Student: The target is a CBM2 domain-containing protein from Catellatospora, possibly just one domain of it, and the binder is an antibody Fv.

Target sequence: MISVRVRNTGTAPLAWTVRIQLPQGATVDGDWEADRSGQDGVWTFTPERGDLAPGASLTFGFIGRRGQGDFPVTCTVNGVACQAD

Starting binder: VH: EVQLVESGGGLVQPGGSLRLSCAASGLTISSYAMSWVRQAPGKGLEWVSVFDKYGTTTNADSVKGRFTISRDNSKNTLYLQMNSLRAEDTAVYYCARIGPTGSFDVWGQGTTVTVSS VL: DIQMTQSPSSLSASVGDRVTITCRASQSTNGLLNWYQQKPGKAPKLLIYAIYYLQSGVPSRFSGSGSGTDFTLTISSLQPEDFAIYYCQEFDKRTRMYTFGPGTKVDIK

Backbone model:
Amino acid sequence: MISVRVRNTGTAPLAWTVRIQLPQGATVDGDWEADRSGQDGVWTFTPERGDLAPGASLTFGFIGRRGQGDFPVTCTVNGVACQAD
Amino acid sequence: EVQLVESGGGLVQPGGSLRLSCAASGLTISSYAMSWVRQAPGKGLEWVSVFDKYGTTTNADSVKGRFTISRDNSKNTLYLQMNSLRAEDTAVYYCARIGPTGSFDVWGQGTTVTVSS
Amino acid sequence: DIQMTQSPSSLSASVGDRVTITCRASQSTNGLLNWYQQKPGKAPKLLIYAIYYLQSGVPSRFSGSGSGTDFTLTISSLQPEDFAIYYCQEFDKRTRMYTFGPGTKVDIK
Repeated sequence: MISVRVRNTGTAPLAWTVRIQLPQGATVDGDWEADRSGQDGVWTFTPERGDLAPGASLTFGFIGRRGQGDFPVTCTVNGVACQAD
Repeated sequence: EVQLVESGGGLVQPGGSLRLSCAASGLTISSYAMSWVRQAPGKGLEWVSVFDKYGTTTNADSVKGRFTISRDNSKNTLYLQMNSLRAEDTAVYYCARIGPTGSFDVWGQGTTVTVSS
Repeated sequence: DIQMTQSPSSLSASVGDRVTITCRASQSTNGLLNWYQQKPGKAPKLLIYAIYYLQSGVPSRFSGSGSGTDFTLTISSLQPEDFAIYYCQEFDKRTRMYTFGPGTKVDIK
């Protein structure tokens, strides 16, 4: 189970997009609190409902097989690298 | 200690109305999706209605147009307004909190609604 | 909407037995399948969420598996307190609707 927290530290509503590249052999078998799109190892997550309000946070998550190698290979929020937990 | 306490059940005639309440403690209900689930005597669980954390409501087809879920954040209380009641609405009604994966992770003890002439 | 079935509808088993309960959805679930235990006169209790994960305080003898439309709850060594009715439940995030299976009763043999 992987959880991703998106936080809007700005003063305007945030239209966030999280892009995650997974290692070879990894899958996404299910997800919640976000809309998922993309294909084989490269997944894009977007809000189910509107922009994230200033100061607000949202956590989405997914499950699946881990695959081989570093997890994730890349992760960005609106093109900016994610912070590792 | 998270707790949900239902109230407002009782005996009502067909065609009547009843409002159920669910008082929450140890959680802020506006932070979660909240739901009503019912169980008729000797039967399985049936989802009734949800009030999600964004304020959108969804009802099961069996109660659509007759039941209305609502929330009062200042009282930290969830409601179910039941109109045009029928015999098949007879059940124990549970209030439940919904986690992000759509699981019912906290339950009240239930309140009994009996619809009988 | 998603229809749920469970198999068997009831079973009898002895303490120490391995028990397997199957849940089937009419459409693929997006990993949003959960399992509950209910004892007479009590509210249901969440056992397993998101196919695999044990709720806090649930004994490790309970496990969940499955994918797509077919899911299994397993009790590796049945205990006296496990005699109950077990429900699966899915959430369809497209329609925002919830569906419970019809339940499986587990009785002492």

Where do they meet?

Tutor: The site centres on an acidic stretch from target Asp29 to Asp35, which includes Trp32, joined by target Met1, Glu48, Arg49, Leu58 and Ile63. All structures and binding outcomes here are computed, not measured. HC and LC mark the binder's heavy and light chains, each numbered sequentially.

Student: Should I expect HC Ala33→Asn, HC Gly99→Gln and LC Tyr53→Met to leave binding intact, or change it?

Tutor: Change it, for the better, in the prediction, making this the running best. LC Met53, in CDR-L2, gives up tyrosine's hydrogen bond to the target Met1 backbone but still rests against target Met1 and Ile63. Nearby LC Ile51 and Tyr52 gain contact with target Asp29. Neither HC position has a steady contact before or after. A flexible methionine may let the loop settle, but no single replacement can take the credit.

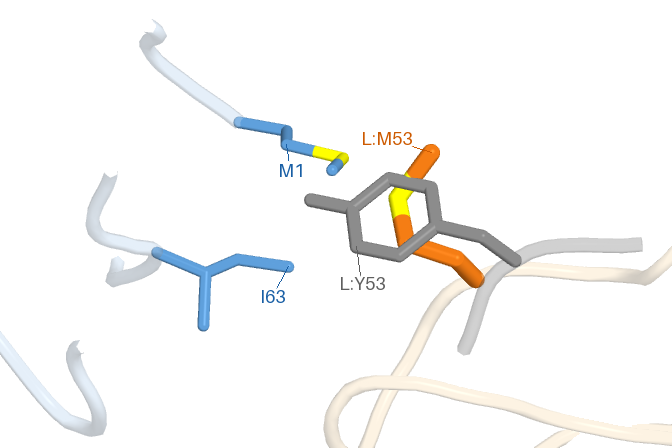
LC Tyr53→Met beside target Met1 and Ile63, with the old side chain gray, the new one orange and target residues blue. The close-ups each come from a single predicted structure, whose polar contacts are dashed; the discussion ignores those that don't recur across predictions.

Student: Would LC Leu32→Asp with LC Tyr49→Ile be a step backward?

Tutor: Yes, predicted binding worsens greatly. LC Leu32 lies against target Gly30 and Trp32, and the framework residue LC Tyr49 against target Met1. The variant cannot be placed reliably, so its contacts are unknown. Trading a hydrophobic side chain for a negative charge beside an acidic stretch is a plausible cause.

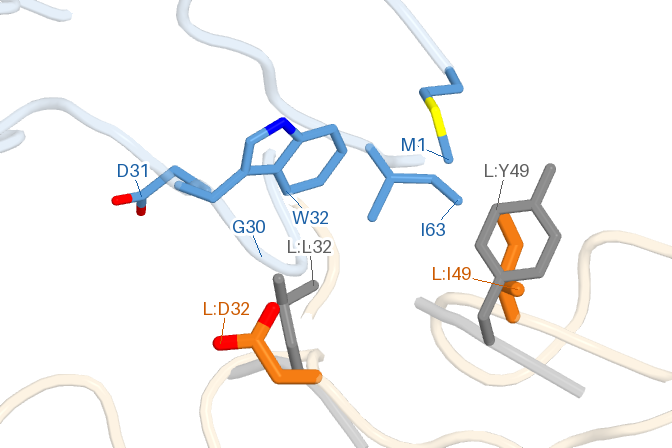
LC Leu32→Asp and LC Tyr49→Ile, with target Met1, Gly30, Asp31, Trp32 and Ile63.

Student: Does HC Ser103→Asp leave the predicted affinity intact?

Tutor: No, predicted affinity actually increases, and the replacement joins the running best. Neither side chain at this CDR-H3 position steadily touches the target. Elsewhere, LC Lys93 gains a salt bridge to target Asp35, so the effect may be indirect, though the contacts don't show how.

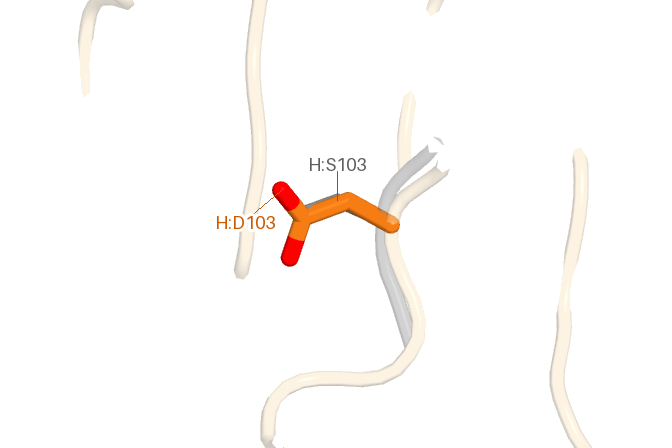
HC Ser103→Asp, with no target residue near enough to draw.

Student: Is the design with HC Tyr54→Arg and HC Thr101→Pro an upgrade or a downgrade?

Tutor: A large predicted downgrade. HC Tyr54, in CDR-H2, leans on target Arg49, and arginine there brings two positive charges together, which probably repel. HC position 101 touches target Trp32 either way. LC Ala50 gains contact with target Ile63 and LC Arg96 pairs with target Glu48, while the bridge to target Asp35 disappears.

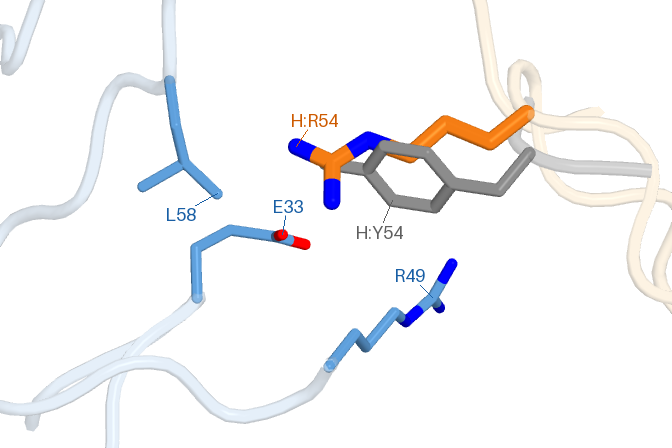
HC Tyr54→Arg, with target Glu33, Arg49 and Leu58.

Student: Should I expect HC Pro100→Val to leave binding intact, or change it?

Tutor: Leave it about intact, as modelled, so the running best stands. Proline touches target Glu33, whereas valine touches target Trp32, and the bridge to target Asp35 is lost. The gains and losses may simply cancel.

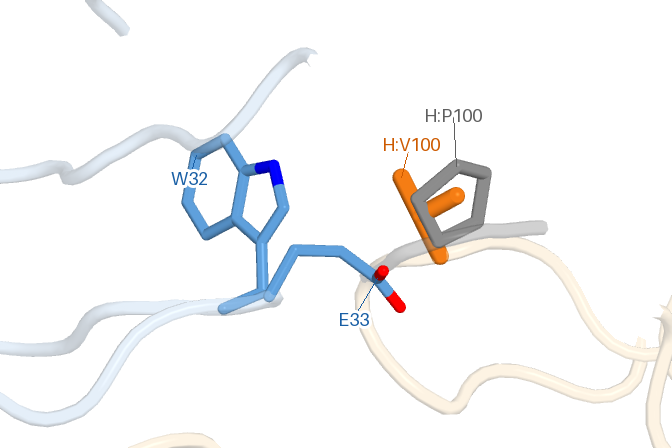
HC Pro100→Val, with target Trp32 and Glu33.

Student: Would HC Thr101→Pro alone be a step backward?

Tutor: Yes, computed binding worsens. Both residues sit against target Trp32, while LC Ala50 again reaches target Ile63 and the bridge to target Asp35 goes. Proline removes a hydroxyl and constrains the backbone, either of which might unsettle CDR-H3. The loss is smaller than with HC Tyr54→Arg included, suggesting that the arginine carries its own cost.

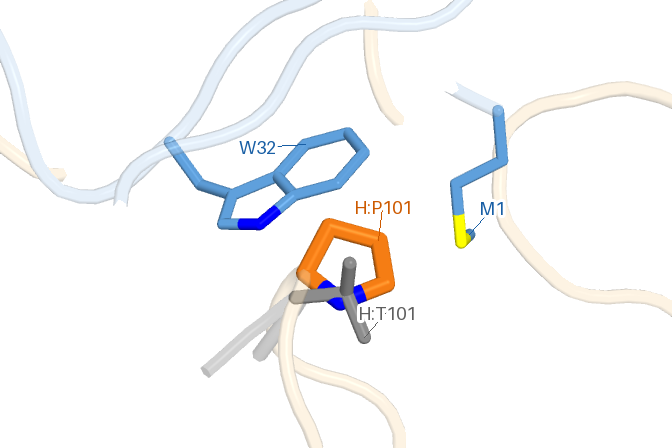
HC Thr101→Pro, with target Met1 and Trp32.

Student: Does combining HC Tyr54→Arg, HC Pro100→Met and HC Thr101→Pro leave the modelled affinity intact?

Tutor: No, modelled affinity drops sharply. HC Met100 keeps contact with target Glu33 and adds target Trp32, while HC Pro101 touches target Met1 as well as Trp32. But HC Arg54 again faces target Arg49, and the extra packing apparently cannot offset the arginine and proline.

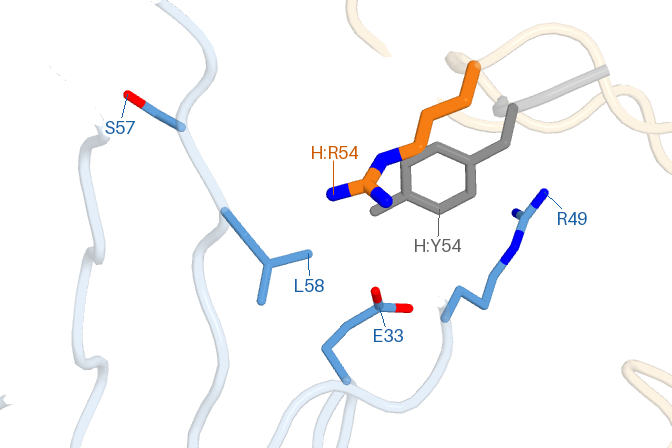
HC Tyr54→Arg, with target Glu33, Arg49, Ser57 and Leu58.

Student: For binding to the target, is LC Lys93→Asp an upgrade or a downgrade?

Tutor: A severe downgrade in the prediction. LC Lys93, in CDR-L3, forms salt bridges with target Asp31, Asp35 and Glu48, and hydrogen-bonds to the target Ala34 backbone. With aspartate, no trustworthy arrangement emerges. This shorter, negative side chain would probably forfeit those bonds and be repelled by the acidic cluster.

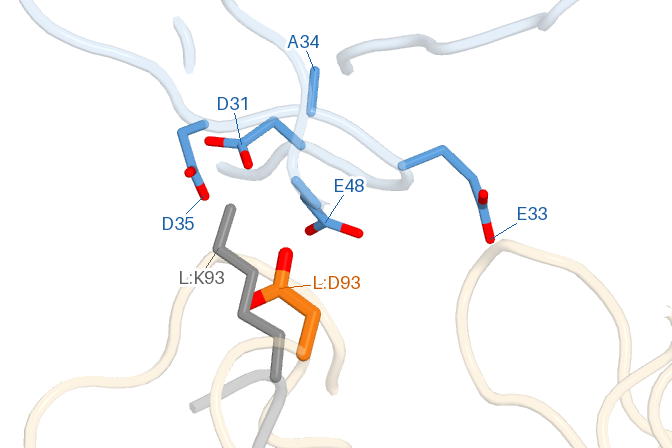
LC Lys93→Asp laid onto the earlier design's pose, with target Asp31, Ala34, Asp35 and Glu48.

Student: Should I expect HC Thr56→Ser to preserve binding, or change it?

Tutor: Roughly preserve it, by the prediction, and the running best keeps threonine. Both side chains only graze target Arg49, so threonine's extra methyl seems to matter little. The bridge to target Asp35 is lost without evident cost.

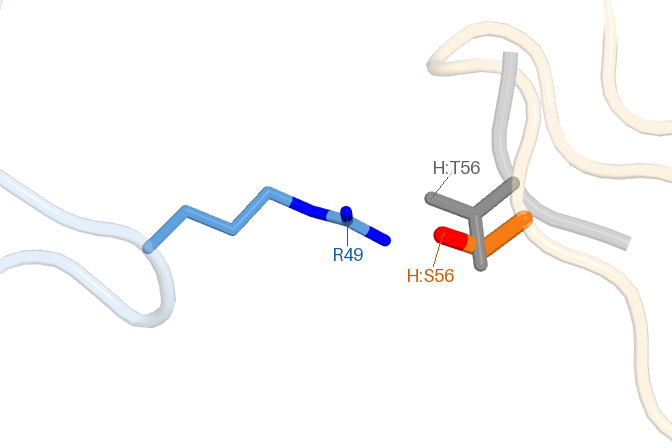
HC Thr56→Ser, with target Arg49.

Student: Would HC Tyr54→Val, HC Pro100→Ala and LC Tyr52→Ala be a step backward?

Tutor: Yes, expected binding is far worse. In the running best, HC Tyr54 meets target Arg49, HC Pro100 meets target Glu33, and LC Tyr52 covers target Ile63 and Gly64. The variant's placement is uncertain. Shrinking all three probably strips away too much contact surface, though their shares cannot be separated.

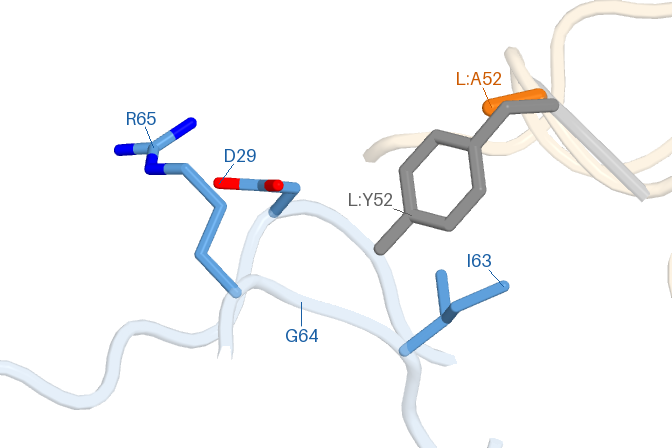
LC Tyr52→Ala laid onto the earlier design's pose, with target Asp29, Ile63, Gly64 and Arg65.

Student: Do LC Gly31→Ser, LC Ala50→Ser and LC Tyr52→Phe leave the computed affinity intact?

Tutor: No, computed affinity falls steeply. LC Gly31 brushes target Asp29 and Gly30, and LC Ala50 brushes target Ile63, where LC Tyr52 also rests. There is no dependable structure for the variant. The serines might crowd tight spaces, or the tyrosine hydroxyl might be needed, but this design cannot tell us which.

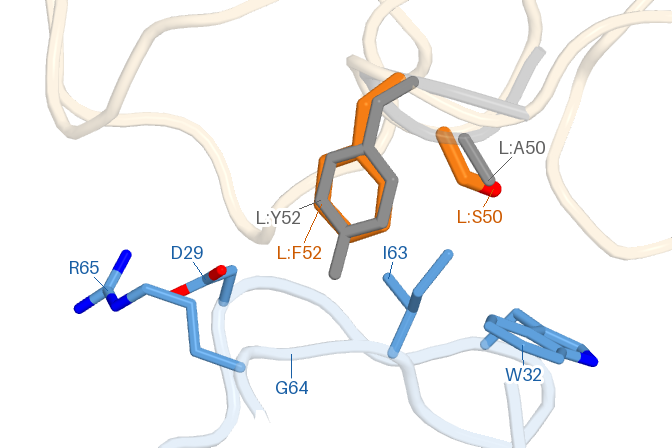
LC Tyr52→Phe and LC Ala50→Ser laid onto the earlier design's pose, with target Asp29, Trp32, Ile63 and Gly64.

Student: Is the LC Leu32→Tyr variant an upgrade or a downgrade?

Tutor: A predicted downgrade. Tyrosine keeps target Trp32 and hydrogen-bonds to the target Asp31 backbone, but loses target Gly30. Other polar contacts form, including a bridge from HC Lys53 to target Glu33. However, target Asp31 loses its backbone bond with LC Asn30 and its bridge with LC Lys93, and LC Ile51 leaves target Asp29. The larger ring seems to displace its neighbours.

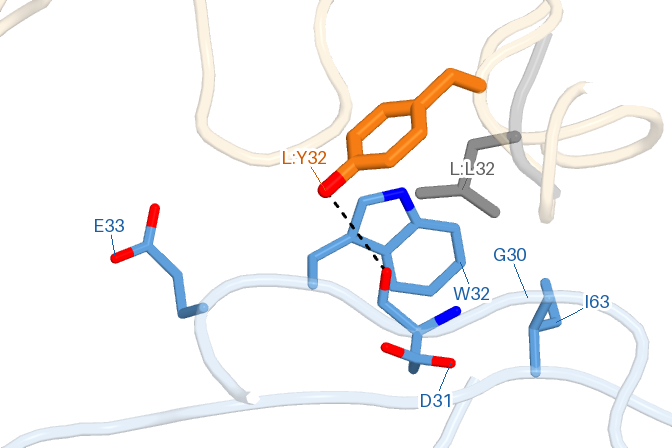
LC Leu32→Tyr, with target Gly30, Asp31 and Trp32.

Student: Should I expect LC Met53→Phe to leave binding intact, or change it?

Tutor: Change it, much for the worse, as modelled. Both residues touch target Met1 and Ile63. Yet LC Asn30 swaps its backbone bond with target Asp31 for a hydrogen bond to target Arg36, LC Ile51 leaves target Asp29, and the bridge to target Asp35 breaks. A rigid ring may fit here only by shifting the light chain.

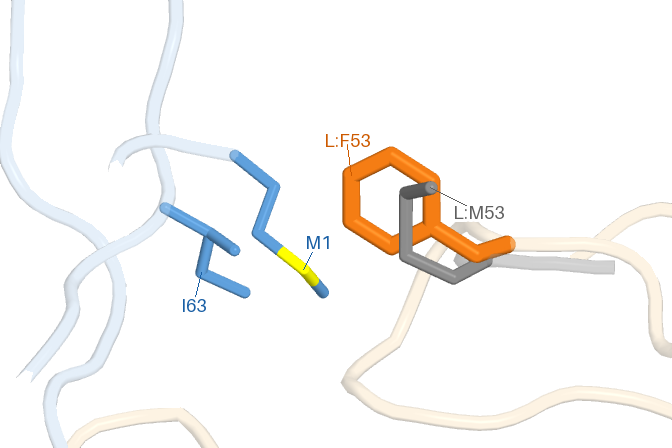
LC Met53→Phe, with target Met1 and Ile63.

Student: Would LC Leu32→Met with LC Arg96→Phe be a step backward?

Tutor: Yes, predicted binding worsens greatly. LC Met32 keeps target Gly30 and Trp32 and adds target Asp31. LC Phe96 removes a positive charge near target Arg49 and only skims that residue. These contacts don't explain the loss. Perhaps arginine suits the acidic site overall, or branched leucine fits better than methionine.

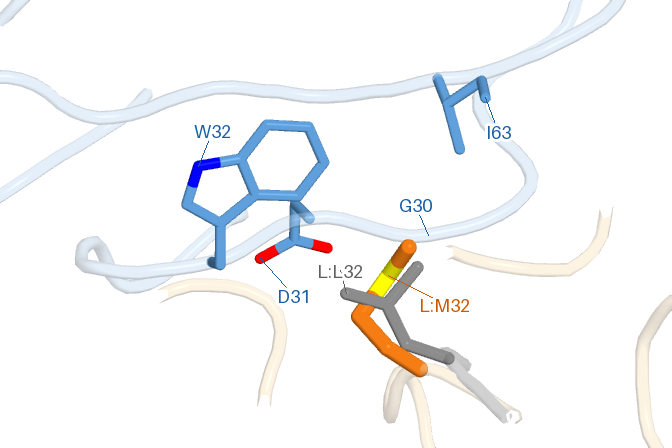
LC Leu32→Met, with target Gly30, Asp31, Trp32 and Ile63.

Student: Do HC Thr101→Val and LC Tyr49→Leu leave the expected affinity intact?

Tutor: No, expected affinity drops. HC Val101 still meets target Trp32, but LC Leu49 loses tyrosine's hold on target Met1. LC Leu32 also leaves target Gly30, LC Ile51 leaves target Asp29, and the hydrogen bonds to target Asp31 rearrange. Leucine may be too short, although threonine's missing hydroxyl could also matter.

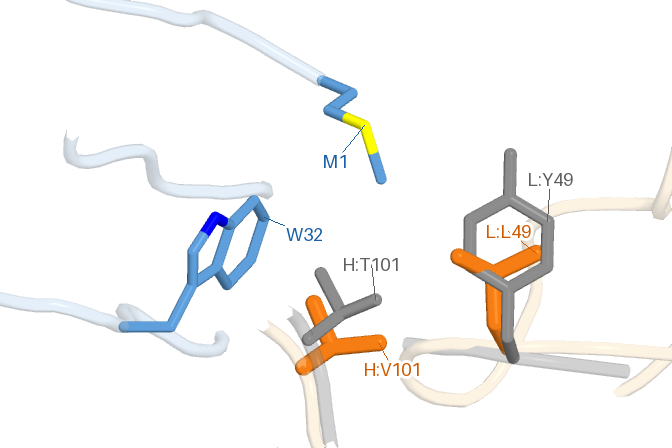
HC Thr101→Val and LC Tyr49→Leu, with target Met1 and Trp32.

Student: Is the design with HC Gly102→His and LC Asn30→Gly an upgrade or a downgrade?

Tutor: A predicted upgrade, and it becomes the running best. HC His102 lightly touches target Trp32 and Glu33, where glycine has no steady contact. LC Gly30 keeps the backbone-to-backbone bond with target Asp31, which needs no side chain. LC Arg96 gains a bridge to target Glu48, while that to target Asp35 goes. Histidine may fill a gap, or glycine may relax CDR-L1, but neither is tested alone.

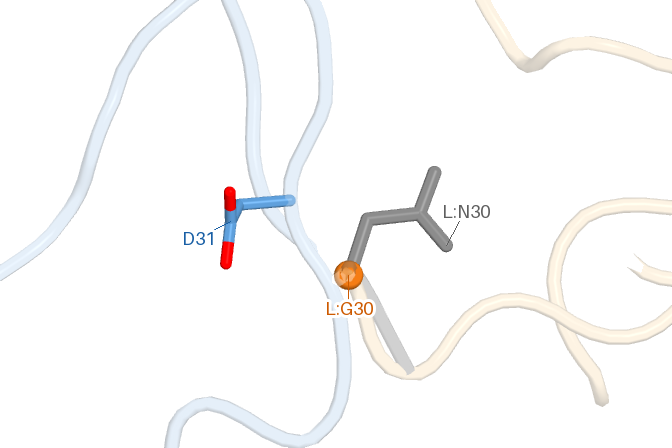
LC Asn30→Gly, with target Asp31.

Student: Which design is best overall?

Tutor: That last one, which is predicted to bind far better than the start and has a confidently modelled interface. It carries HC Ala33→Asn, Gly99→Gln, Gly102→His and Ser103→Asp, plus LC Asn30→Gly and Tyr53→Met.

Final binder: VH: EVQLVESGGGLVQPGGSLRLSCAASGLTISSYNMSWVRQAPGKGLEWVSVFDKYGTTTNADSVKGRFTISRDNSKNTLYLQMNSLRAEDTAVYYCARIQPTHDFDVWGQGTTVTVSS VL: DIQMTQSPSSLSASVGDRVTITCRASQSTGGLLNWYQQKPGKAPKLLIYAIYMLQSGVPSRFSGSGSGTDFTLTISSLQPEDFAIYYCQEFDKRTRMYTFGPGTKVDIK

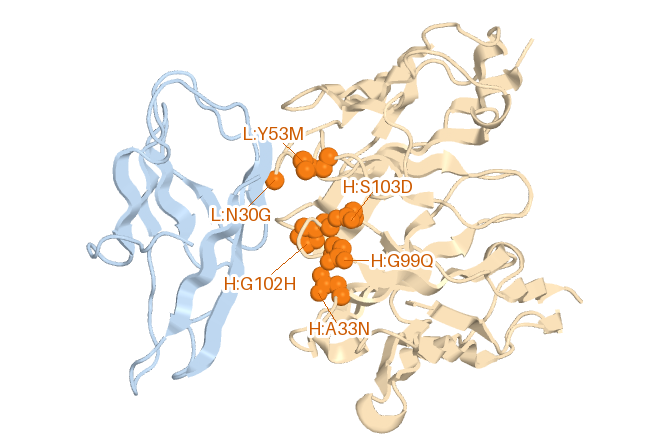
The whole final complex, with the target pale blue, the binder pale orange and side chains that differ from the start as orange spheres.

Student: So what does this target want from a binder?

Tutor: The predictions favor matched charges: positive LC Lys93 at target Asp31, positive LC Arg96 at target Glu48, and negative HC Asp52 at target Arg49, alongside aromatic HC Tyr54. Of these, only LC Lys93 is tested alone, and its bridge to target Asp35 appears dispensable.

They also favor well-fitted packing, with LC Leu32 and HC Thr101 against target Trp32, LC Tyr49 reaching target Met1, and flexible LC Met53 on target Ile63. LC Tyr52 touches target Ile63 too and hydrogen-bonds to target Asp29. HC positions 56 and 100 tolerate the modest replacements tried singly, and a position outside the contact surface, such as HC 103, can still help.

They disfavor an acid at LC 93, arginine at HC 54, proline at HC 101, and aromatic rings at LC 32 or LC 53. New contacts bring no predicted gain in the designs that lose both LC Ile51's contact with target Asp29 and the backbone bond from LC position 30 to target Asp31, so aim to preserve those two.